# Mutating a minibinder against elongation factor Tu

The target is elongation factor Tu from Eubacteriales, the protein that delivers aminoacyl-tRNA to the ribosome. The sequence used here may cover just one domain.

Target sequence: MSRKFEAKICWLSETQGGRKDIPLGDKYAPIIKLTKTQHKSNDFWSVFVFNKKKISRNETLSNIEYLSDNAPDNLSVGVEFVLYEGSKMVANGIVLREIMC

The binder is an 88-residue miniprotein.

Starting sequence: SRALREARRLRDRLRRAIRRRLPGYRPRLMVVPQDPETVSLVLILTSAETGLASDPNFFFDPEGRPQLTYSKSAIPEHVRLVEEVLAQ

This is the structural model for those sequences.
């Protein structure tokens, strides 16, 4: 069972090197990298990101979940991260809470 | 799109190679459109014996060219197989 997290995500504009638009839909699958992992492996992992609503021109309230069951247990409140498509940075964000089922 | 066609082609090649060369691992392969011209292909390889997994991610640009990203903790056997398939 994969754990789910709610996050605030700030999307880079195309001029900043990011996407033309904020991805909408159920199955956006970028790479996540945590920005403070010095004491642990500095890893990239696949996630699903679901953008629940726009909270400003370039920000969304979003759900994130790891796709692998063996992904590290390292998303917690206040963790900062970057999202990538390949080597292209598309967004940064911060975890707001864990979603309990 | 070219990205979608190339992602599906790589998916099929990876599925075949994994079945032949990594029979102890169960693959999950997901072709996930990112926008009209780009696609992610996500592979999750799980060991049937130990539960260990790798999740390589392939981002396909509008020209259908993949960029591969691995976890640094990825199993070397998986990296070798994926890179060999990608090089074909």

On the target, the site includes strand residues I31, W45, S46, F48 and E85, along with loop residues R19, K27 to P30, N42 to F44, L67, S68, N70, G86 and S87. The binder faces it with four strands and a loop.

All structures and binding outcomes here are computed, not measured. Each round mutates the incumbent, the best binder so far, and is compared against it.

## Round 1: F59→H, P62→A, S71→P

Binder F59, in strand 3, rests against target E85 and G86, while loop residue P62 has no lasting contact. Binder S71, also in a loop, hydrogen-bonds to target D43, pairs backbones with F44 and touches W45.

These mutations yield a binder predicted to grip the target less firmly, so the starting design stays. H59 keeps only E85, P71 merely grazes D43 and F44, and A62 stays out of contact. Proline has no backbone NH or hydroxyl to donate, which may explain the lost bonds, but the cost could equally lie with H59.

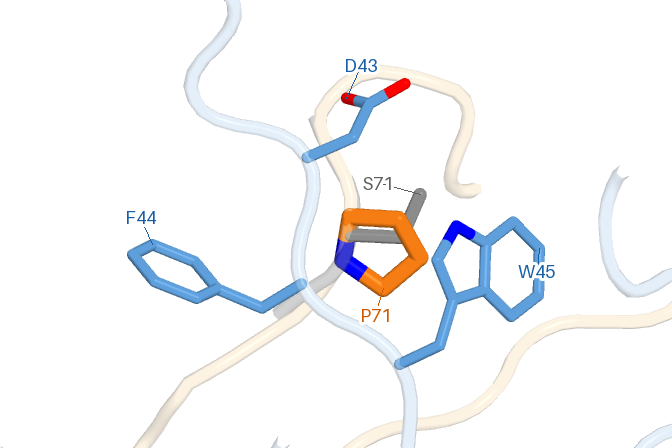
Binder S71→P beside target D43, F44 and W45, with the old side chain gray, the new one orange and target residues blue. In every panel, a dashed line is a polar contact in that particular model; the description keeps to bonds found in a majority of the models.

## Round 2: V32→E, Q34→W, A53→E

In strand 1, binder V32 lies against target K27 and A29, while Q34 touches Y28 and hydrogen-bonds to R19 and the A29 backbone. Binder A53, in strand 3, meets target N70.

With these mutations, predicted binding appears greatly diminished, and no reliable pose emerges. Two small nonpolar residues become charged and a glutamine becomes a bulky ring, so any of them could spoil the fit.

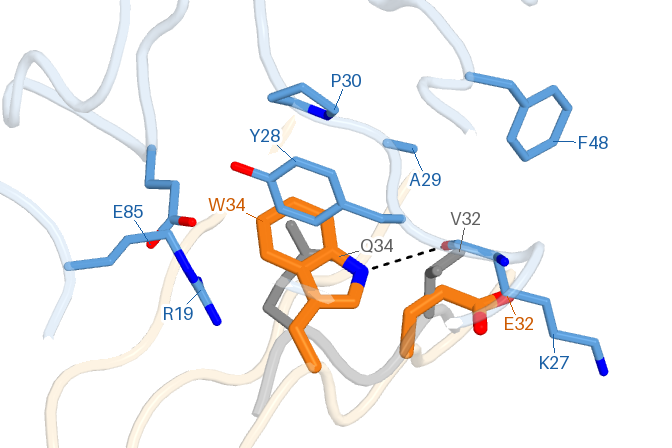
Binder Q34→W and V32→E near target R19, K27, Y28 and A29.

## Round 3: R28→V, N57→D

Binder R28, in strand 1, only brushes target L67. N57, in strand 3, sits against target I31 and hydrogen-bonds to S46.

Modeling suggests that the binder loses much of its affinity, and its placement becomes uncertain. Aspartate keeps asparagine's shape but brings a charge beside nonpolar I31. That makes it the likelier cause, though V28 is not cleared.

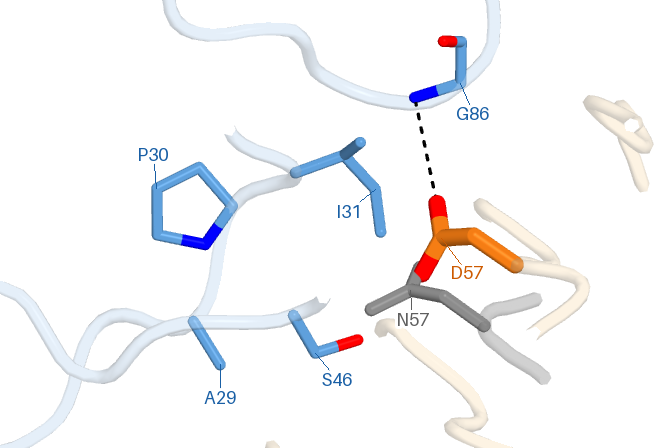
Binder N57→D among target A29, I31 and S46.

## Round 4: S40→T, V42→I

Both positions lie in strand 2. Binder S40 hydrogen-bonds to the backbone of target A29, and V42 touches target L67.

The pair yields a binder predicted to grip more firmly, and it becomes the incumbent. T40 now nestles against A29, and I42 reaches S46 as well as L67. Each adds one carbon and is a strand-friendly, β-branched residue. Closer packing plausibly outweighs the loss of the serine's bond and of binder Q34's bond to target R19.

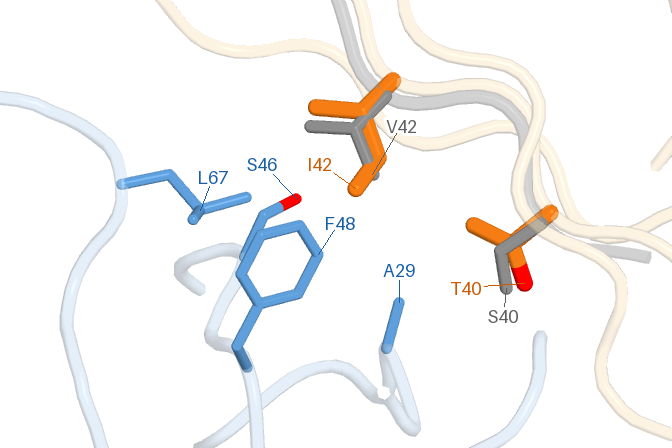
Binder V42→I and S40→T with target A29, S46 and L67.

## Round 5: Q67→E, K72→E

Binder Q67, in strand 4, touches target G86 and hydrogen-bonds to S87, including its backbone. Loop residue K72 bonds through its own backbone to target D43.

In the presence of both glutamates, predicted binding appears essentially unaffected, and the incumbent stays. E67 preserves the bonds to S87, while E72 trades the D43 bond for contact with target N42. Both positions seem able to tolerate a negative charge.

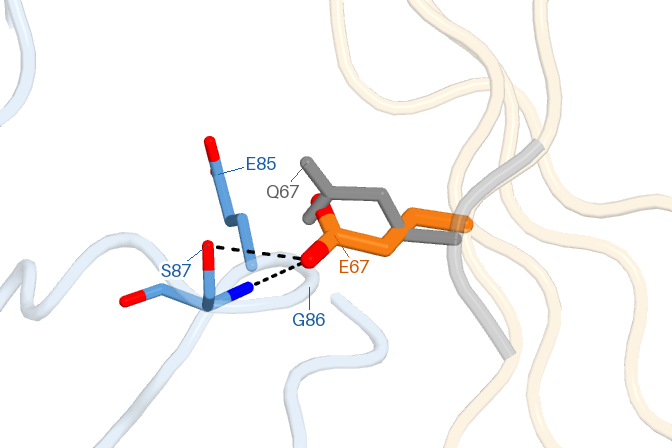
Binder Q67→E next to target E85, G86 and S87.

## Round 6: R28→E, F59→P

Binder R28 is marginal to target L67, whereas F59 covers target E85 and G86.

Modeled affinity falls sharply, with no dependable pose. Proline removes the aromatic ring and tends to disrupt a strand, making it a natural suspect, although the charge reversal at 28 may contribute.

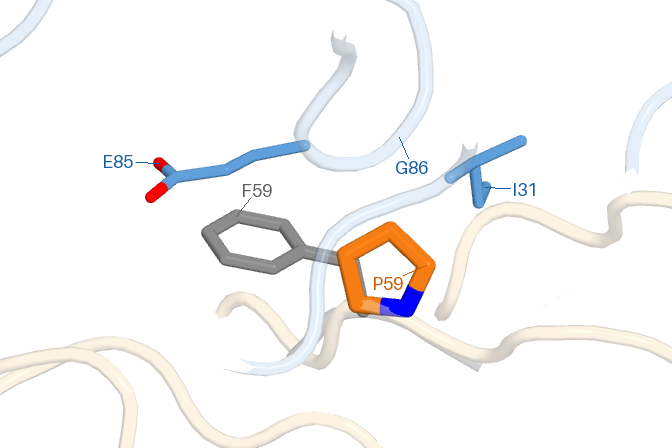
Binder F59→P, overlaid on the incumbent's pose, with target I31, E85 and G86.

## Round 7: T40→W, K72→H

Binder T40 sits against target A29, and the backbone of K72 bonds to target D43.

The resulting binder is predicted to grip far less firmly and cannot be placed with confidence. Since position 72 has already accepted glutamate, the likelier problem is tryptophan crowding a space suited to serine or threonine.

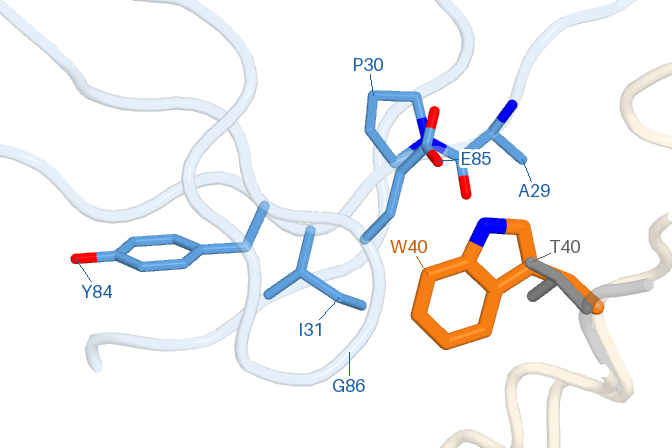
Binder T40→W near target A29, P30 and I31.

## Round 8: D55→H, F59→T

In strand 3, binder D55 leans on target W45 and hydrogen-bonds to the S46 backbone. F59 lies over target E85 and G86.

Predicted binding appears severely diminished, and no convincing complex forms. The variant gives up both a carboxylate suited to accepting a backbone hydrogen bond and a broad packing surface. Their costs cannot be separated.

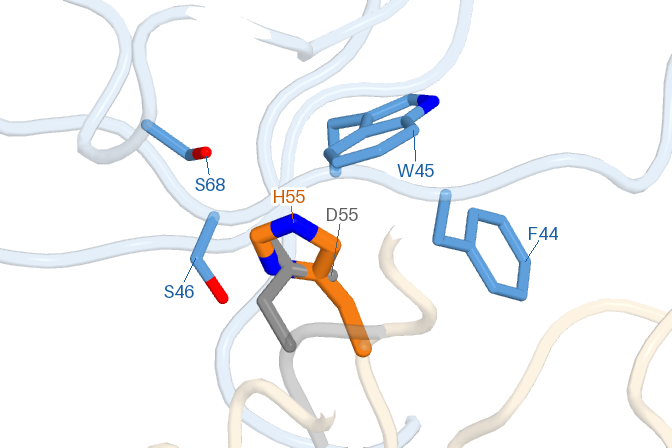
Binder D55→H beside target W45, S46 and S68.

## Round 9: R9→A, D55→E, S71→P

Binder R9, in helix 1, makes no persistent contact. D55 engages target W45 and the S46 backbone, and S71 now offers just its hydrogen bond to target D43.

Modeling suggests that the binder gains affinity, and all three mutations carry forward. The longer E55 keeps the aspartate's contacts and adds a bond to target S68, while P71 settles against W45, a favorable pairing of rings. A9 remains out of contact, but binder M30 and I44 gain target L67 and S68, respectively. Proline at 71 also appeared in round 1, so its value may depend on its companions.

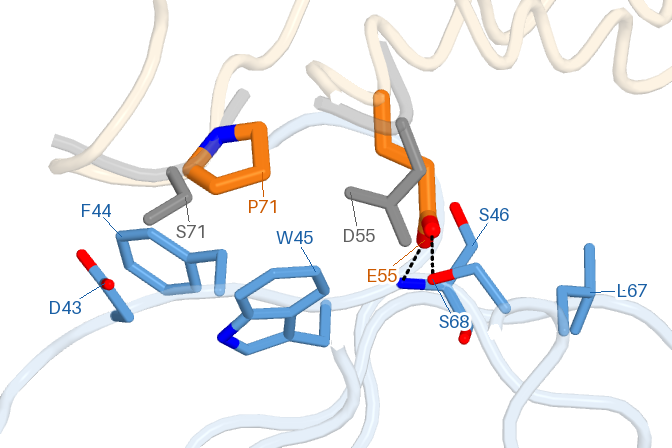
Binder D55→E and S71→P with target D43, W45, S46 and S68.

## Round 10: V32→K, P33→L, Q34→L

Along strand 1, binder V32 touches target A29 and P33 skims K27. Q34 contacts target Y28 and A29 and bonds to the latter's backbone.

This trio yields a much weaker predicted grip and no trustworthy pose. Leucine's side chain cannot hydrogen-bond, lysine brings positive charge near target K27, and replacing proline may reshape the strand. As in round 2, the individual effects are unresolved.

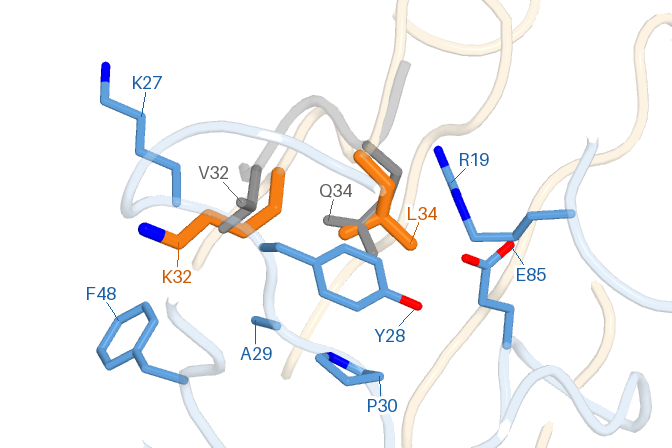
Binder Q34→L and V32→K near target K27, Y28 and A29.

## Round 11: D35→T, E55→S

Binder D35, in strand 1, forms a salt bridge with target R19. E55 touches target W45 and bonds to S68 and the S46 backbone.

With both mutations, predicted binding appears diminished, so neither is kept. T35 hardly reaches R19, and S55 retains only W45. Binder Q34 recovers its bond to R19, while M30 loses target L67. Removing the acids probably costs more polar contact than the shorter, neutral replacements recover.

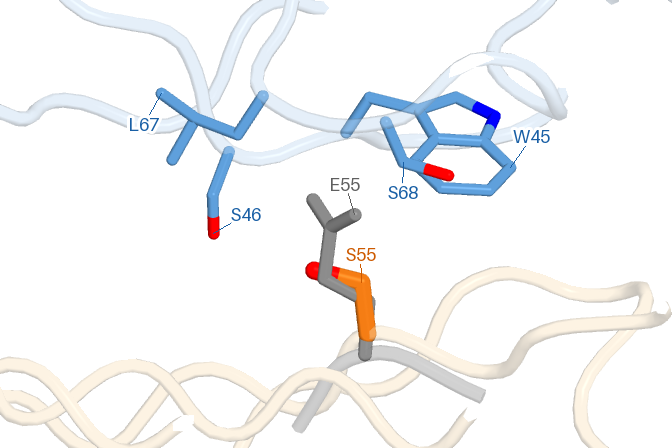
Binder E55→S beside target W45, S46 and S68.

## Round 12: E55→D, P56→L, K72→R

Binder E55 engages target W45, S46 and S68, while its strand 3 neighbor P56 has no stable contact. K72 touches target D43 and bonds to it through the backbone.

Modeled affinity rises, making this the new incumbent. D55 contacts the same target residues, trading the S68 bond for another to S46. R72 behaves like the lysine, and L56 stays off the target. Elsewhere, binder T40 bonds to the target's A29 backbone and A53 bonds to N70, though M30 lets go of L67. Removing proline may let strand 3 settle better, but that effect is not isolated.

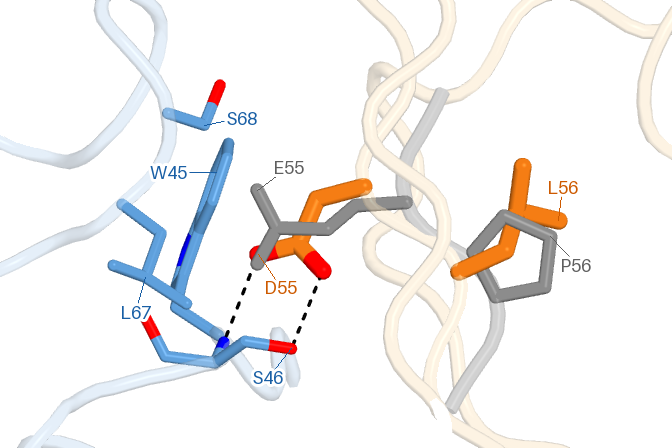
Binder E55→D and P56→L with target W45, S46, L67 and S68.

## Round 13: L52→M, Q67→H

Binder L52, in strand 3, scarcely meets target N70. Q67 lies against target G86 and hydrogen-bonds to S87.

The variant is predicted to grip about as firmly, leaving the incumbent in place. M52 stays peripheral, and H67 touches G86 and S87 without bonding. Those bonds may be dispensable, or offset by binder Q34 regaining its bond to target R19.

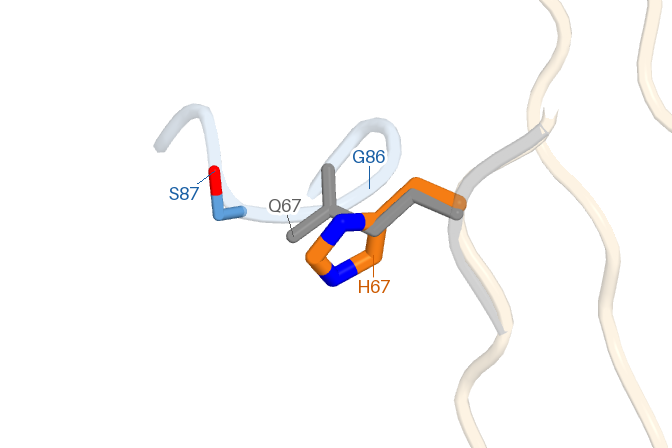
Binder Q67→H against target G86 and S87.

## Round 14: I42→Q, N57→F

Binder I42 rests on target S46 and L67. N57 touches target I31 and bonds to S46.

In their presence, the new residues leave predicted binding greatly diminished and the pose unsettled. Glutamine puts a polar group against L67, while phenylalanine adds bulk and cannot bond to S46. Either mismatch could be responsible.

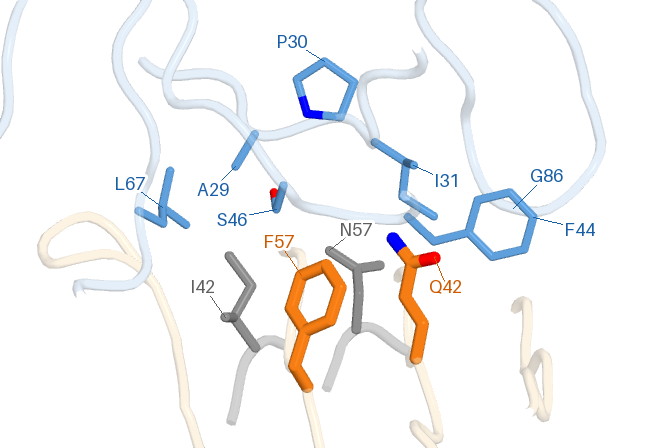
Binder N57→F and I42→Q among target I31, S46 and L67.

## Round 15: D55→Y, F59→H, S73→I

Binder D55 bonds to target S46 and touches W45 and S68, and F59 covers E85 and G86. Loop residue S73 lightly brushes target D43 and W45.

Modeling suggests a large loss of affinity, although a pose is still found. Y55 abandons S46, bonding instead to target S68 and the A71 backbone. H59 keeps the phenylalanine's partners, and I73 meets W45. Binder T40 and A53 lose their bonds to target A29 and N70, while G51 gains N70 and M30 gains L67. Tyrosine's bulk may shift the sheet, so new contacts need not mean a better fit.

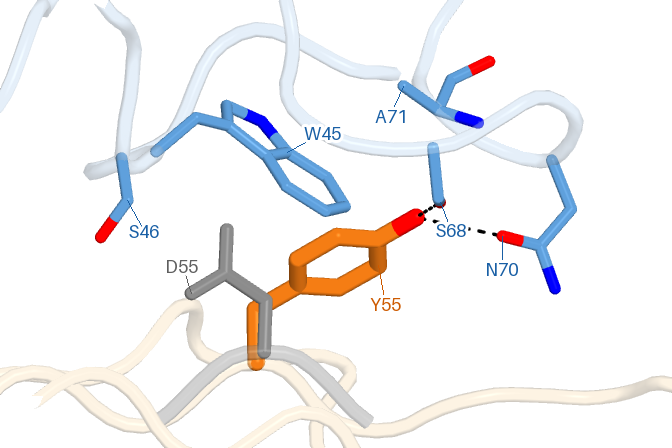
Binder D55→Y with target W45, S46, S68 and A71.

## Round 16: T40→F, D55→Y, R72→E

Binder T40 bonds to the backbone of target A29, D55 to S46, and the R72 backbone to D43.

These mutations yield a far weaker predicted grip, without a credible pose. Glutamate at 72 was tolerated earlier, so suspicion falls on the aromatic rings replacing compact hydrogen-bonding residues, echoing rounds 7 and 15.

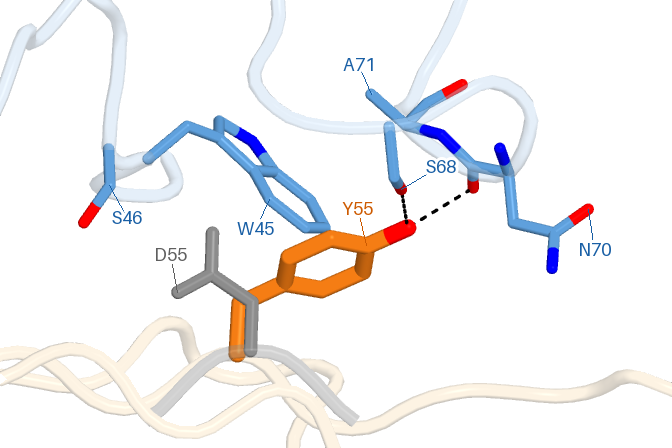
Binder D55→Y near target W45, S46, S68 and N70.

## Round 17: I44→L, D55→E, S73→E

Binder I44, in strand 2, contacts target L67 and S68. D55 bonds to target S46, and S73 sits at the fringe of D43 and W45.

Predicted binding appears largely unaffected, and the incumbent holds. E55 bonds to both S46 and S68, but L44 only skims S68, and E73 touches W45 while approaching the like charge of D43. Binder P71 gains target F44, whereas several contacts with A29 loosen. Gains and losses plausibly cancel.

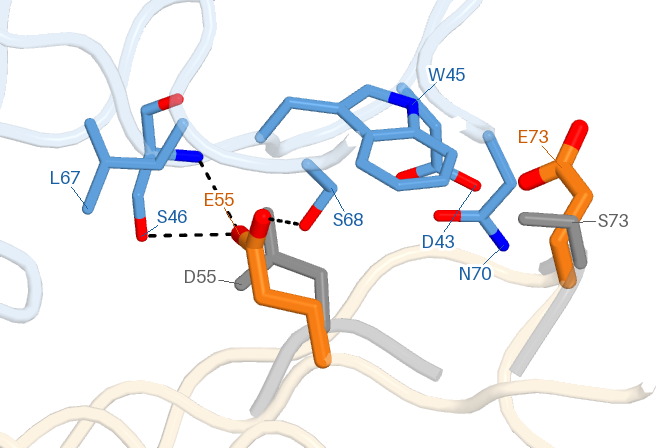
Binder D55→E and S73→E with target D43, W45, S46 and S68.

## Round 18: Q34→I, N57→L, P71→V

Binder Q34 bonds to the backbone of target A29, N57 bonds to S46, and P71 rests against D43 and W45.

Modeled affinity drops steeply, and no pose is reliable. Replacing both amides with hydrocarbons may leave their target partners covered but unpaired, though the loop change could also matter.

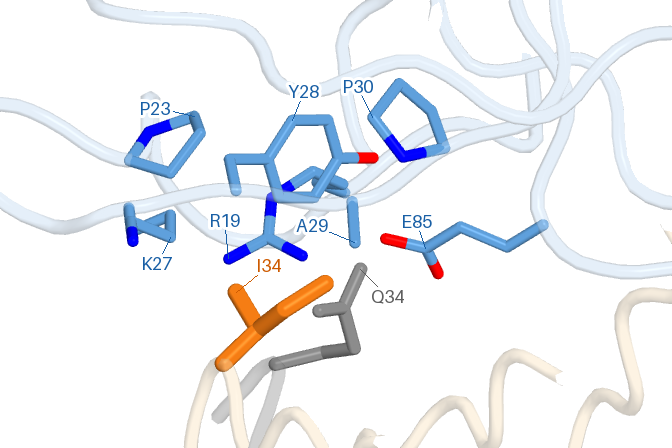
Binder Q34→I, overlaid on the incumbent's pose, near target Y28, A29 and P30.

## The final design

The best binder comes from round 12. It carries R9→A, S40→T, V42→I, P56→L, S71→P and K72→R, with position 55 back at aspartate. It is predicted to bind far better than the starting design, and its modeled interface is confident.

Final sequence: SRALREARALRDRLRRAIRRRLPGYRPRLMVVPQDPETVTLILILTSAETGLASDLNFFFDPEGRPQLTYPRSAIPEHVRLVEEVLAQ

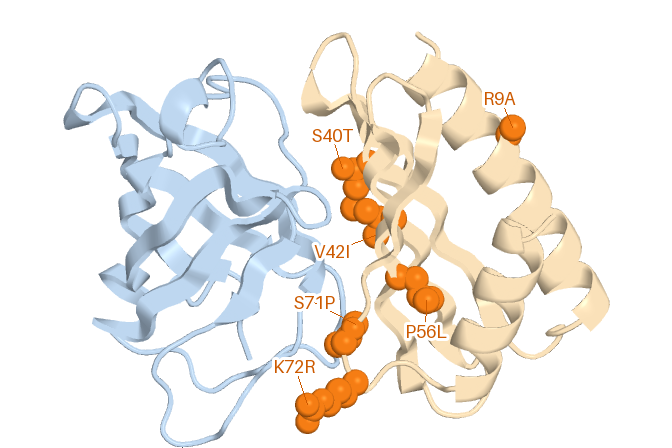
The final complex, with the target pale blue, the binder pale orange and side chains that differ from the start as orange spheres.

## What this target wants

The predictions favor compact polar residues facing target S46: aspartate or glutamate at binder position 55 and asparagine at 57. Facing target A29, they favor valine at 32, glutamine at 34 and a small hydroxyl residue, preferably threonine, at 40.

Modeled packing is well served by isoleucine at 42 and 44 against target L67, phenylalanine at 59 over E85 and G86, and proline at 71 against W45. Binder T69, against target I31 and F44, is never varied. Positions 67 and 72 look more forgiving.

The predictions argue against large rings at 40 or 55, removing the amides at 34 and 57, charging position 32, and replacing F59. Because every round combines mutations, these preferences are inferences from recurring patterns, and all await experimental testing.